# Side-chain swaps in a minibinder against UPF0102 protein Btus_1460

The target was UPF0102 protein Btus_1460, from Bacillota: MDRRSLGRYGEELAAGYLMNLGYEVIVRNWRCPLGEIDLICCDGPTLVFVEVRTRTSRRMGTPEESLDGRKKRKLHHLVQAFFLSPVRRRMLTHDYRIDFVAVELAPDRRTLRRITHIQNAF

The starting design was a 74-residue minibinder: SLAAKRRELRRNRIVQRISVDGSVQAGVEFQVPLNGGRIVTEIFILLGLKTPKAWRKQLKKNLKAYKAFVIRLL

This is the structural model for those sequences.
């Protein structure tokens, strides 16, 4: 499984986890010229932008490496772009947050080993 | 007792079944609120552990990993 397929599988697992918590997934892989937001969800009245990172045990970066200040700035710019988009104008939500979900797979790249979820990560 | 139940809930809980390719898996959840409205949750999937001793050993290992992760976020 290549890196792109691994990321999409991880996003599927993250989406399933969030839906099991009661979130509604609104948009997947929202793109604009500045980049991509992996998942956009609602947690009740709250709009939740989700950054998803998928890794295997062999490529252990720590989850906090995805939380650096450069990534934070990029995500907030993407969220601002979303709020200016036509999709946003149809929404009545007033609050939002940005979450992080890390999906860790076994070396076989299929077996789920761990999910990490940080609300208000950014 | 209520106190025993609260202590058990603080350490772990079996939170959800995650379906992957039609298979159902059980996990152990650890959760802690941090400053700034952050809530850190980790769910470790429990794979084929058949004895109470094996379960306790894996839970101890998972708790250690969770604590180490949370400390790095502080």
């Amino acid at each position: 499984m290549d890196r792109r397929s691994l990321g999409r599988y991880g996003e599927e697992l993250a989406a399933g986890y969030l839906m099991n918590l009661g979130y509604e997934v609104i948009v997947r892989n929202w793109r604009c010229p500045l980049g991509e937001i992996d998942l956009i969800c609602c947690d009740g009245p709250t709009l939740v932008f989700v950054e998803v990172r998928t890794r295997t045990s062999r490529r252990m970066g720590t989850p906090e490496e995805s939380l650096d200040g450069r990534k934070k700035r990029k995500l907030h710019h993407l969220v601002q772009a979303f709020f200016l988009s036509p999709v946003r104008r149809r929404m009545l939500t007033h609050d939002y947050r940005i979450d992080f979900v890390a999906v860790e797979l076994a070396p076989d790249r299929r077996t789920l080993r761990r999910i990490t979820h940080i609300q208000n990560a950014f | 007792s209520l106190a025993a139940k609260r202590r058990e809930l603080r350490r772990n809980r079996i939170v959800q079944r995650i379906s992957v390719d039609g298979s159902v898996q059980a996990g152990v959840e650890f959760q802690v609120p941090l400053n700034g409205g952050r809530i850190v949750t980790e769910i470790f999937i429990l794979l084929g552990l058949k004895t109470p001793k094996a379960w306790r050993k894996q839970l101890k290992k998972n708790l250690k990993a969770y604590k180490a992760f949370v400390i790095r976020l502080l």

The site centred on a target strand running from Arg113 to Gln119. The binder's third strand lay antiparallel to it, with binder Ile39, Thr41, Ile43 and Ile45 forming backbone hydrogen bonds to target Gln119, His117, Ile115 and Arg113, respectively. Alongside, the binder's second helix brought Phe69, Arg72 and Leu73 against a patch made of target Pro63, Glu64, Thr116 and Ile118.

All the complexes described here were modelled, and the binding outcomes were predicted from those models rather than measured. Each mutant was made from, and compared with, the incumbent, meaning the best design up to that point.

1. The bottom line on E42R was far poorer predicted binding. In the starting design, Glu42 on the binder's third strand formed a salt bridge with target Arg114, and it both hydrogen-bonded to and rested against target Thr116. With arginine there, the binder could not be placed confidently on the target. The swap probably replaced an attraction to Arg114 with a repulsion, while also disturbing the fit at Thr116. The starting design remained the incumbent.

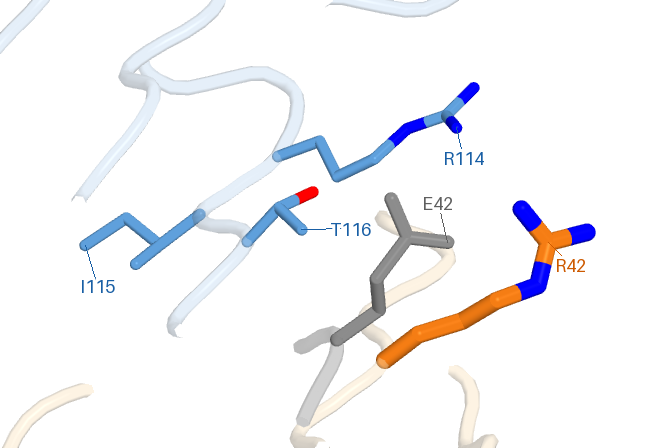
Binder swap E42R is shown with the old side chain in gray, the new one in orange, and target Arg114, Ile115 and Thr116 in blue. The close-ups each come from a single predicted structure, whose polar contacts are dashed; the discussion ignores those that don't recur across predictions.

2. As a result of I39L, predicted affinity fell sharply. Binder Ile39 had paired its backbone with target Gln119 and packed against that residue, whereas the mutant gave no reliable complex. Leucine has the same size and similar hydrophobicity, but it branches one carbon farther from the backbone and is less inclined to form a strand. The difficulty was therefore probably one of shape, and the swap was dropped.

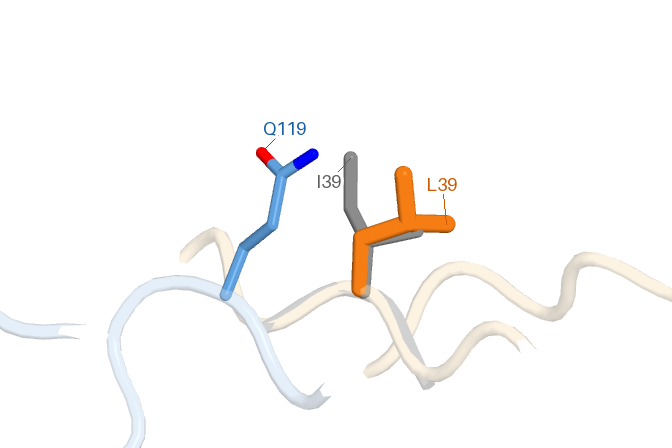
Binder swap I39L is shown beside target Gln119.

3. Computed binding affinity following I43T turned out much lower. Ile43, also on the binder's third strand, had lain against target Tyr17 while its backbone bonded to target Ile115. The threonine mutant had no dependable binding arrangement. Threonine keeps the branch at the beta carbon that suits strands, so the likelier explanation was that a smaller, polar side chain made a poor partner for the tyrosine ring. Ile43 stayed.

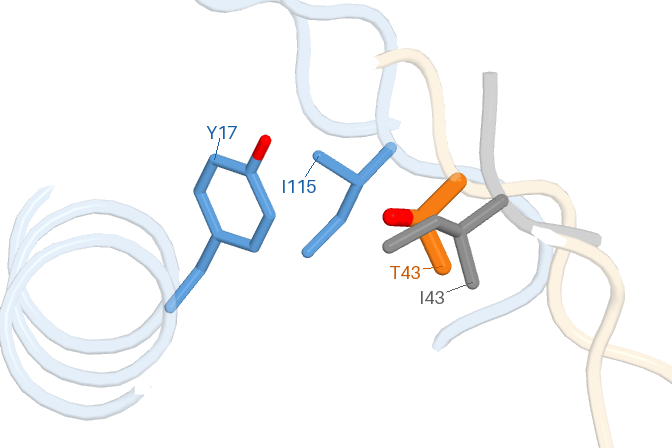
Binder swap I43T is overlaid on the earlier design's pose, with target Tyr17 and Ile115.

4. The I39S mutant was predicted to bind the target far less tightly than the incumbent. Serine could in principle make the same backbone bond to target Gln119, but the model did not settle on a convincing complex. Its short, polar side chain probably offered too little of the packing surface and strand support that isoleucine had supplied. The incumbent was unchanged.

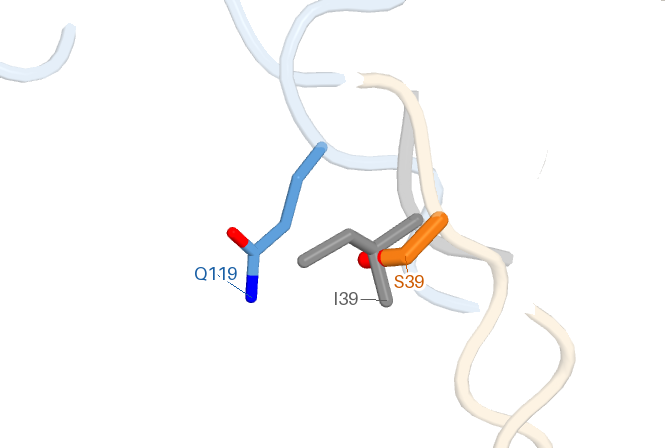
Binder swap I39S is shown next to target Gln119.

5. The takeaway for L59A was that predicted binding improved. Position 59 lay in the binder's second helix, and neither leucine nor alanine there made a lasting contact with the target, so the contacts did not explain the gain. Alanine favours helices, and its smaller size may have helped this one settle against the rest of the binder. The L59A mutant became the incumbent.

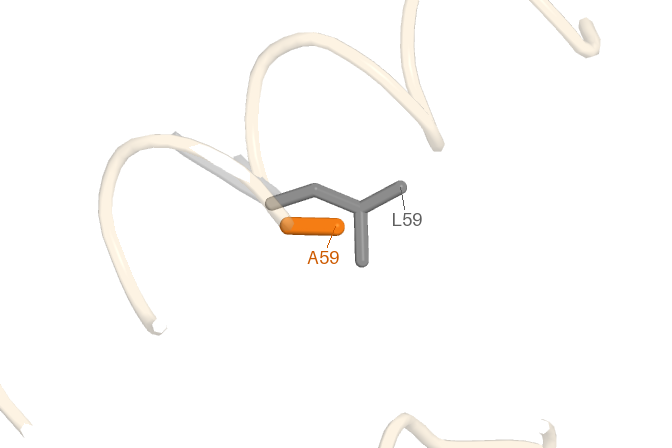
Binder swap L59A is shown, with no target residue near enough to draw.

6. For A65V, the bottom line was essentially unaffected binding in the prediction. Ala65, in the binder's second helix, had no persistent target contact, and the larger valine only grazed target Arg114. Elsewhere, binder loop residue Leu47 came to rest on target Thr111, while binder Arg38 lost its packing against target Ile118. These shifts may have offset each other, or simply mattered little. The incumbent still carried only L59A.

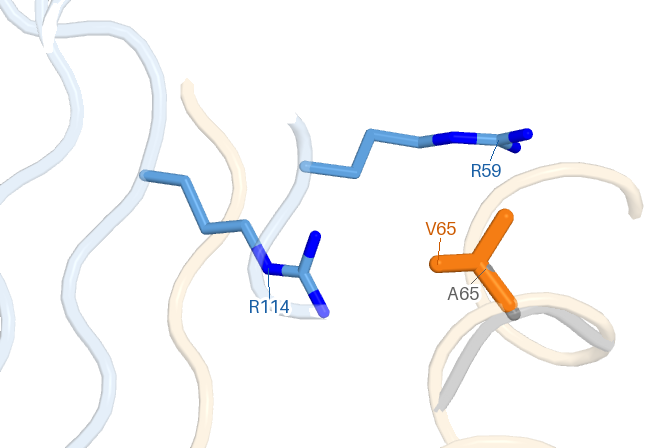
Binder swap A65V is shown with target Arg59 and Arg114.

7. As a result of G27S+A65V, predicted affinity increased. Position 27, on the binder's second strand, had no consistent target contact as either glycine or serine. Binder Val65 again brushed target Arg114, binder Leu47 again gained target Thr111, and binder Arg38 again let go of target Ile118. Since A65V alone had made little difference, the comparison pointed to G27S, acting either by itself or together with the valine. The contacts gave no reason for this, though replacing a flexible glycine may have steadied the binder's sheet. Both swaps joined L59A in the new incumbent.

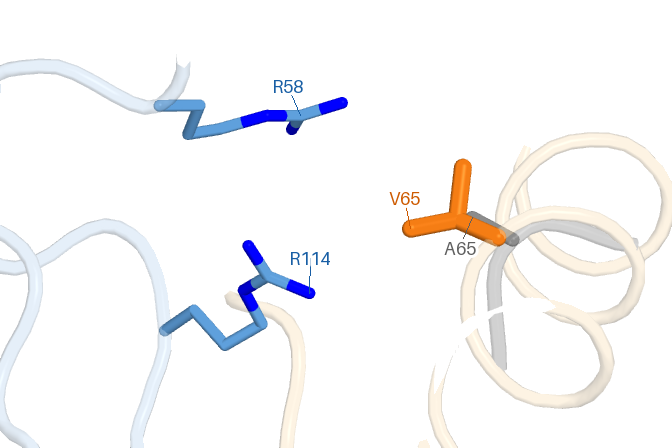
The A65V swap of binder mutant G27S+A65V is shown with target Arg58 and Arg114.

8. Binding affinity following D21N+E42D was computed to be far lower. Asp21, on the binder's first strand, had made no regular contact with the target, while binder Glu42 had engaged target Arg114 and Thr116. The double mutant could not be positioned with confidence. Aspartate keeps the negative charge but is one methylene shorter, so it may have failed to reach those partners. Removing the charge at position 21 could also have affected the binder, and the two effects could not be separated. Neither swap was kept.

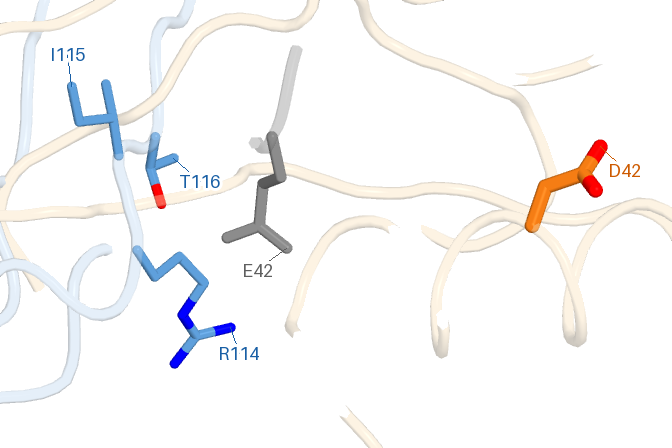
The E42D swap of binder mutant D21N+E42D is overlaid on the earlier design's pose, with target Arg114, Ile115 and Thr116.

9. The complex between the target and the L73P mutant was predicted to be much weaker than the incumbent's. Leu73, near the end of the binder's second helix, had made a hydrophobic contact with target Ile118, and with proline no trustworthy pose emerged. Proline lacks the backbone amide hydrogen used in helical bonding, and its ring cannot reach as far as leucine. It probably both distorted the helix end and gave up the packing. The swap was discarded.

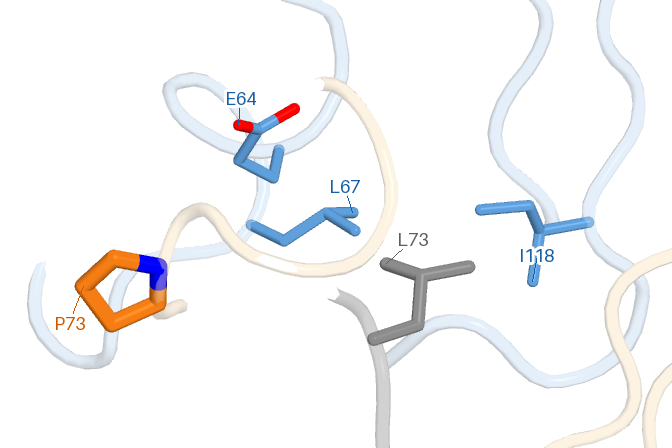
Binder swap L73P is superimposed on the earlier design's pose, with target Glu64, Leu67 and Ile118.

10. For G37S, the takeaway was that modelled binding deteriorated badly. Gly37, at the start of the binder's third strand, had hydrogen-bonded through its backbone to target Asn120. The mutant's placement on the target was uncertain. Glycine can adopt backbone angles and occupy tight spaces that other residues cannot, so even serine's small side chain may have caused strain or crowding. The incumbent kept Gly37.

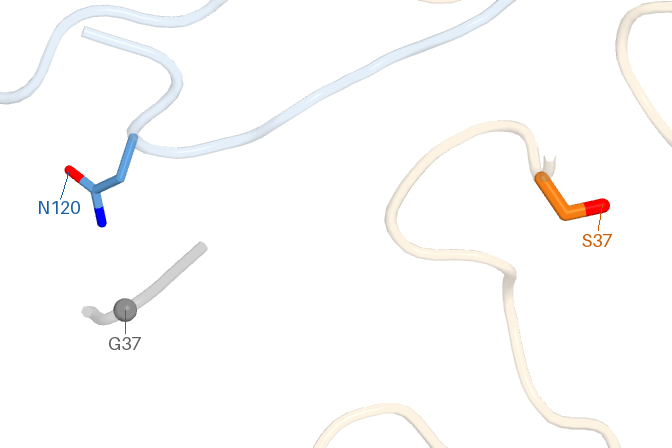
Binder swap G37S is laid onto the earlier design's pose beside target Asn120.

11. The bottom line on I39M was that predicted binding stayed about the same. Methionine preserved both the backbone pairing and the packing that binder Ile39 had made with target Gln119. A beta branch was thus apparently not required here, and methionine's flexible, unbranched chain may have found a fit unavailable to leucine. With no clear gain, the swap was not carried forward.

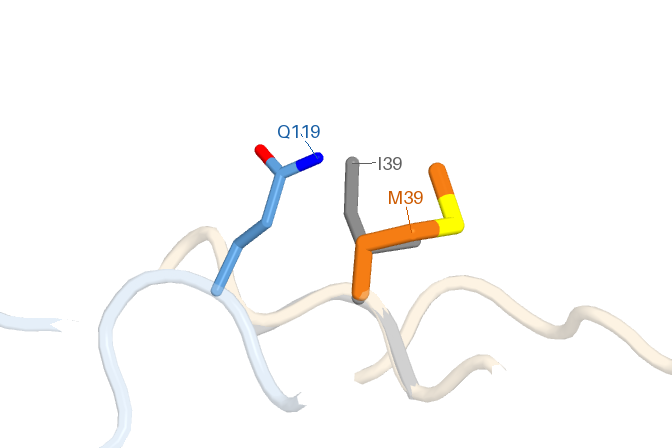
Binder swap I39M is shown alongside target Gln119.

12. As a result of V24G, expected affinity rose. Position 24, on the binder's second strand, made no sustained contact with the target before or after, so the interface offered no direct explanation. Glycine usually destabilises a strand, but here its freedom may have relieved local strain near the turn from the first strand. This mutant became the incumbent, adding V24G to G27S+L59A+A65V.

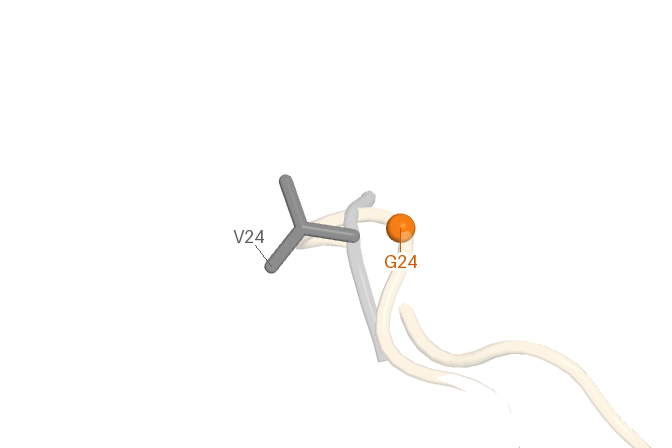
Binder swap V24G is shown, with no target residue close enough to appear.

13. Predicted affinity following I39F turned out essentially unchanged. Like isoleucine and methionine, phenylalanine at binder position 39 kept the backbone bond to target Gln119 and lay against that residue. Glutamine has methylene groups beneath its polar tip, which may be why several nonpolar side chains could pack there. Hydrophobicity alone was evidently insufficient, however, and the contacts did not reveal why leucine had fared so much worse than a bulky ring. Ile39 was retained.

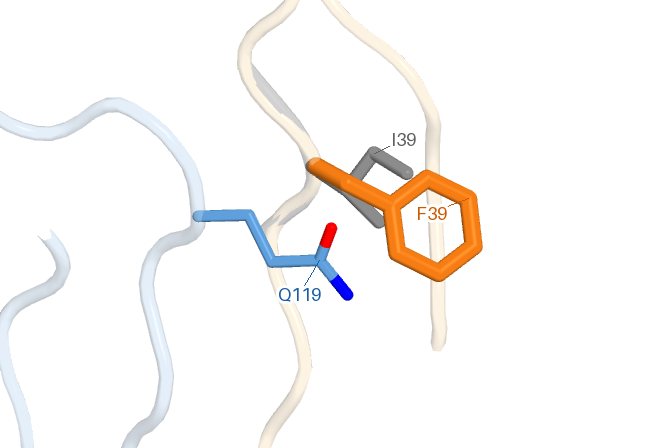
Binder swap I39F is shown with target Gln119.

14. The E42Q mutant was predicted to bind the target about as tightly as the incumbent. Glutamine gave up the salt bridge to target Arg114 but packed against that residue instead, and it kept both the hydrogen bond and the packing with target Thr116. Because glutamine is a neutral match for glutamate in length, this suggested that reach and hydrogen bonding mattered more at binder position 42 than the negative charge. The incumbent kept Glu42.

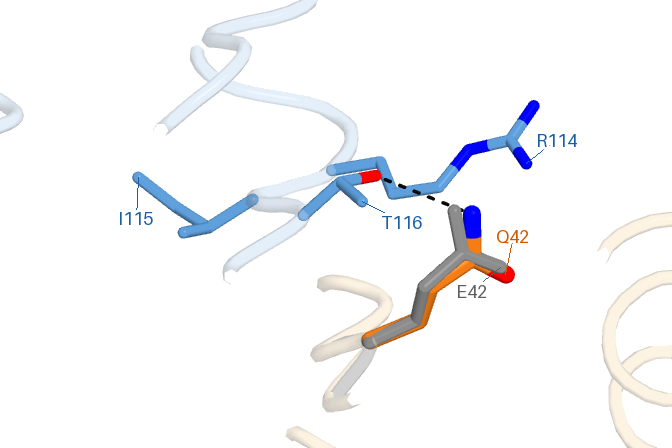
Binder swap E42Q is shown with target Arg114, Ile115 and Thr116.

15. The takeaway for E42S was a steep deterioration in predicted binding. The binder took up a different pose, in which Ser42 had no stable target contact to replace those of glutamate with target Arg114 and Thr116. Serine can form hydrogen bonds but was probably too short to make them across this gap. That reading agreed with the tolerance of glutamine and, more tentatively, with the poor showing of the mutant containing aspartate. The swap was set aside.

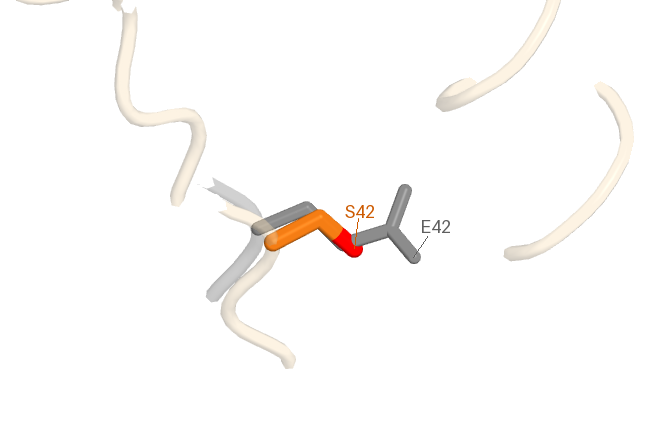
Binder swap E42S is shown with the old binder laid onto the new pose and no target residue near enough to draw.

16. For G37Y+R38K, the bottom line was much poorer computed binding. In the incumbent, both binder residues met target Asn120, Gly37 through a backbone hydrogen bond and Arg38 through packing. No credible complex was obtained for the mutant. Lysine conserves the positive charge, whereas tyrosine puts a large ring where even serine had been poorly tolerated. G37Y was therefore the likelier cause, although neither swap was tested alone. Both were dropped.

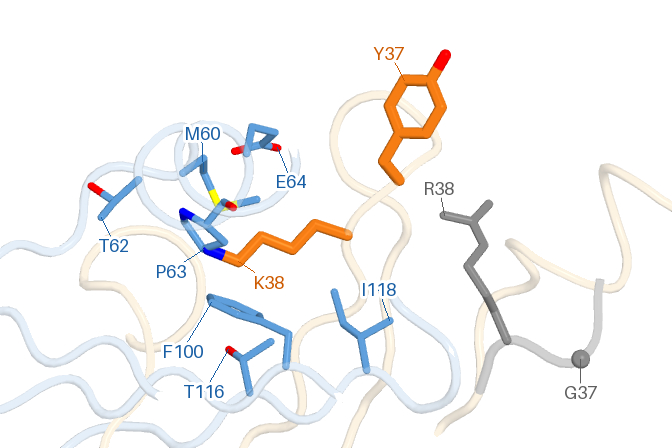
Binder swaps G37Y+R38K are overlaid on the earlier design's pose, with target residues including Pro63, Glu64, Thr116 and Ile118.

17. With L73Y, predicted affinity held roughly level. Tyrosine at the end of the binder's second helix maintained leucine's contact with target Ile118 and also reached target Leu67. Unlike proline, it offered a large packing surface on an ordinary backbone, which probably explained why it was tolerated. The added contact brought no clear benefit, and the incumbent stood.

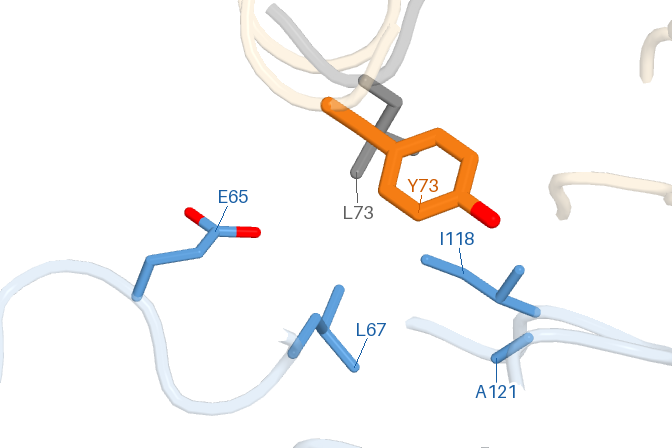
Binder swap L73Y is shown with target Glu65, Leu67, Ile118 and Ala121.

The best design overall was mutant 12, carrying V24G+G27S+L59A+A65V: SLAAKRRELRRNRIVQRISVDGSGQASVEFQVPLNGGRIVTEIFILLGLKTPKAWRKQAKKNLKVYKAFVIRLL

It was predicted to bind far better than the starting design, and its interface was modelled with confidence.

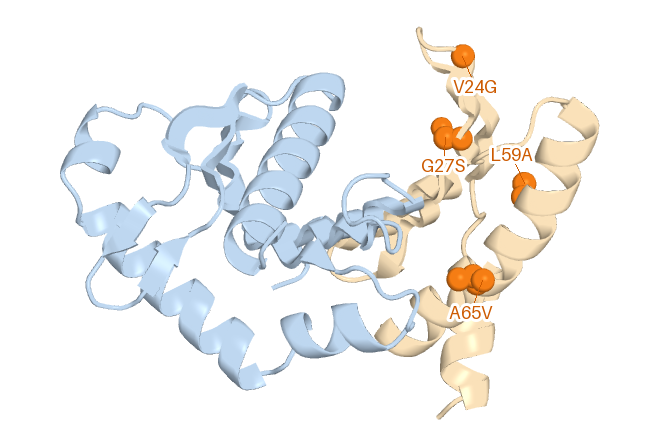
The whole final complex is shown with the target in pale blue, the binder in pale orange, and the side chains that differ from the start as orange spheres.

Taken together, the predictions favoured a binder that paired a strand with target Arg113 to Gln119, through the backbones of binder positions 39, 41, 43 and 45. Hydrophobic side chains accompanied this pairing, with binder Val40 on target Ile118, Ile43 on target Tyr17, Phe44 on target Arg114, Ile45 on target Leu112 and Arg113, and Leu47 on target Thr111. From the binder's helix, Phe69 covered target Pro63, Thr116 and Ile118, and Arg72 formed a salt bridge with target Glu64. Of these side chains only Ile43 was varied, so the case for the others rested on modelled contacts alone.

At the tested interface positions of the binder, the predictions favoured glycine at 37 and isoleucine, methionine or phenylalanine at 39. They preferred a hydrogen-bonding side chain with the reach of glutamate or glutamine at 42, hydrophobic isoleucine at 43, and a large packing residue such as leucine or tyrosine at 73. They argued against adding a side chain at 37, leucine or serine at 39, arginine or a short residue at 42, threonine at 43 and proline at 73. The predicted gains all came from positions with little or no target contact, so the favoured approach was to preserve the paired strand and its neighbouring helix contacts while adjusting the fold that supported them.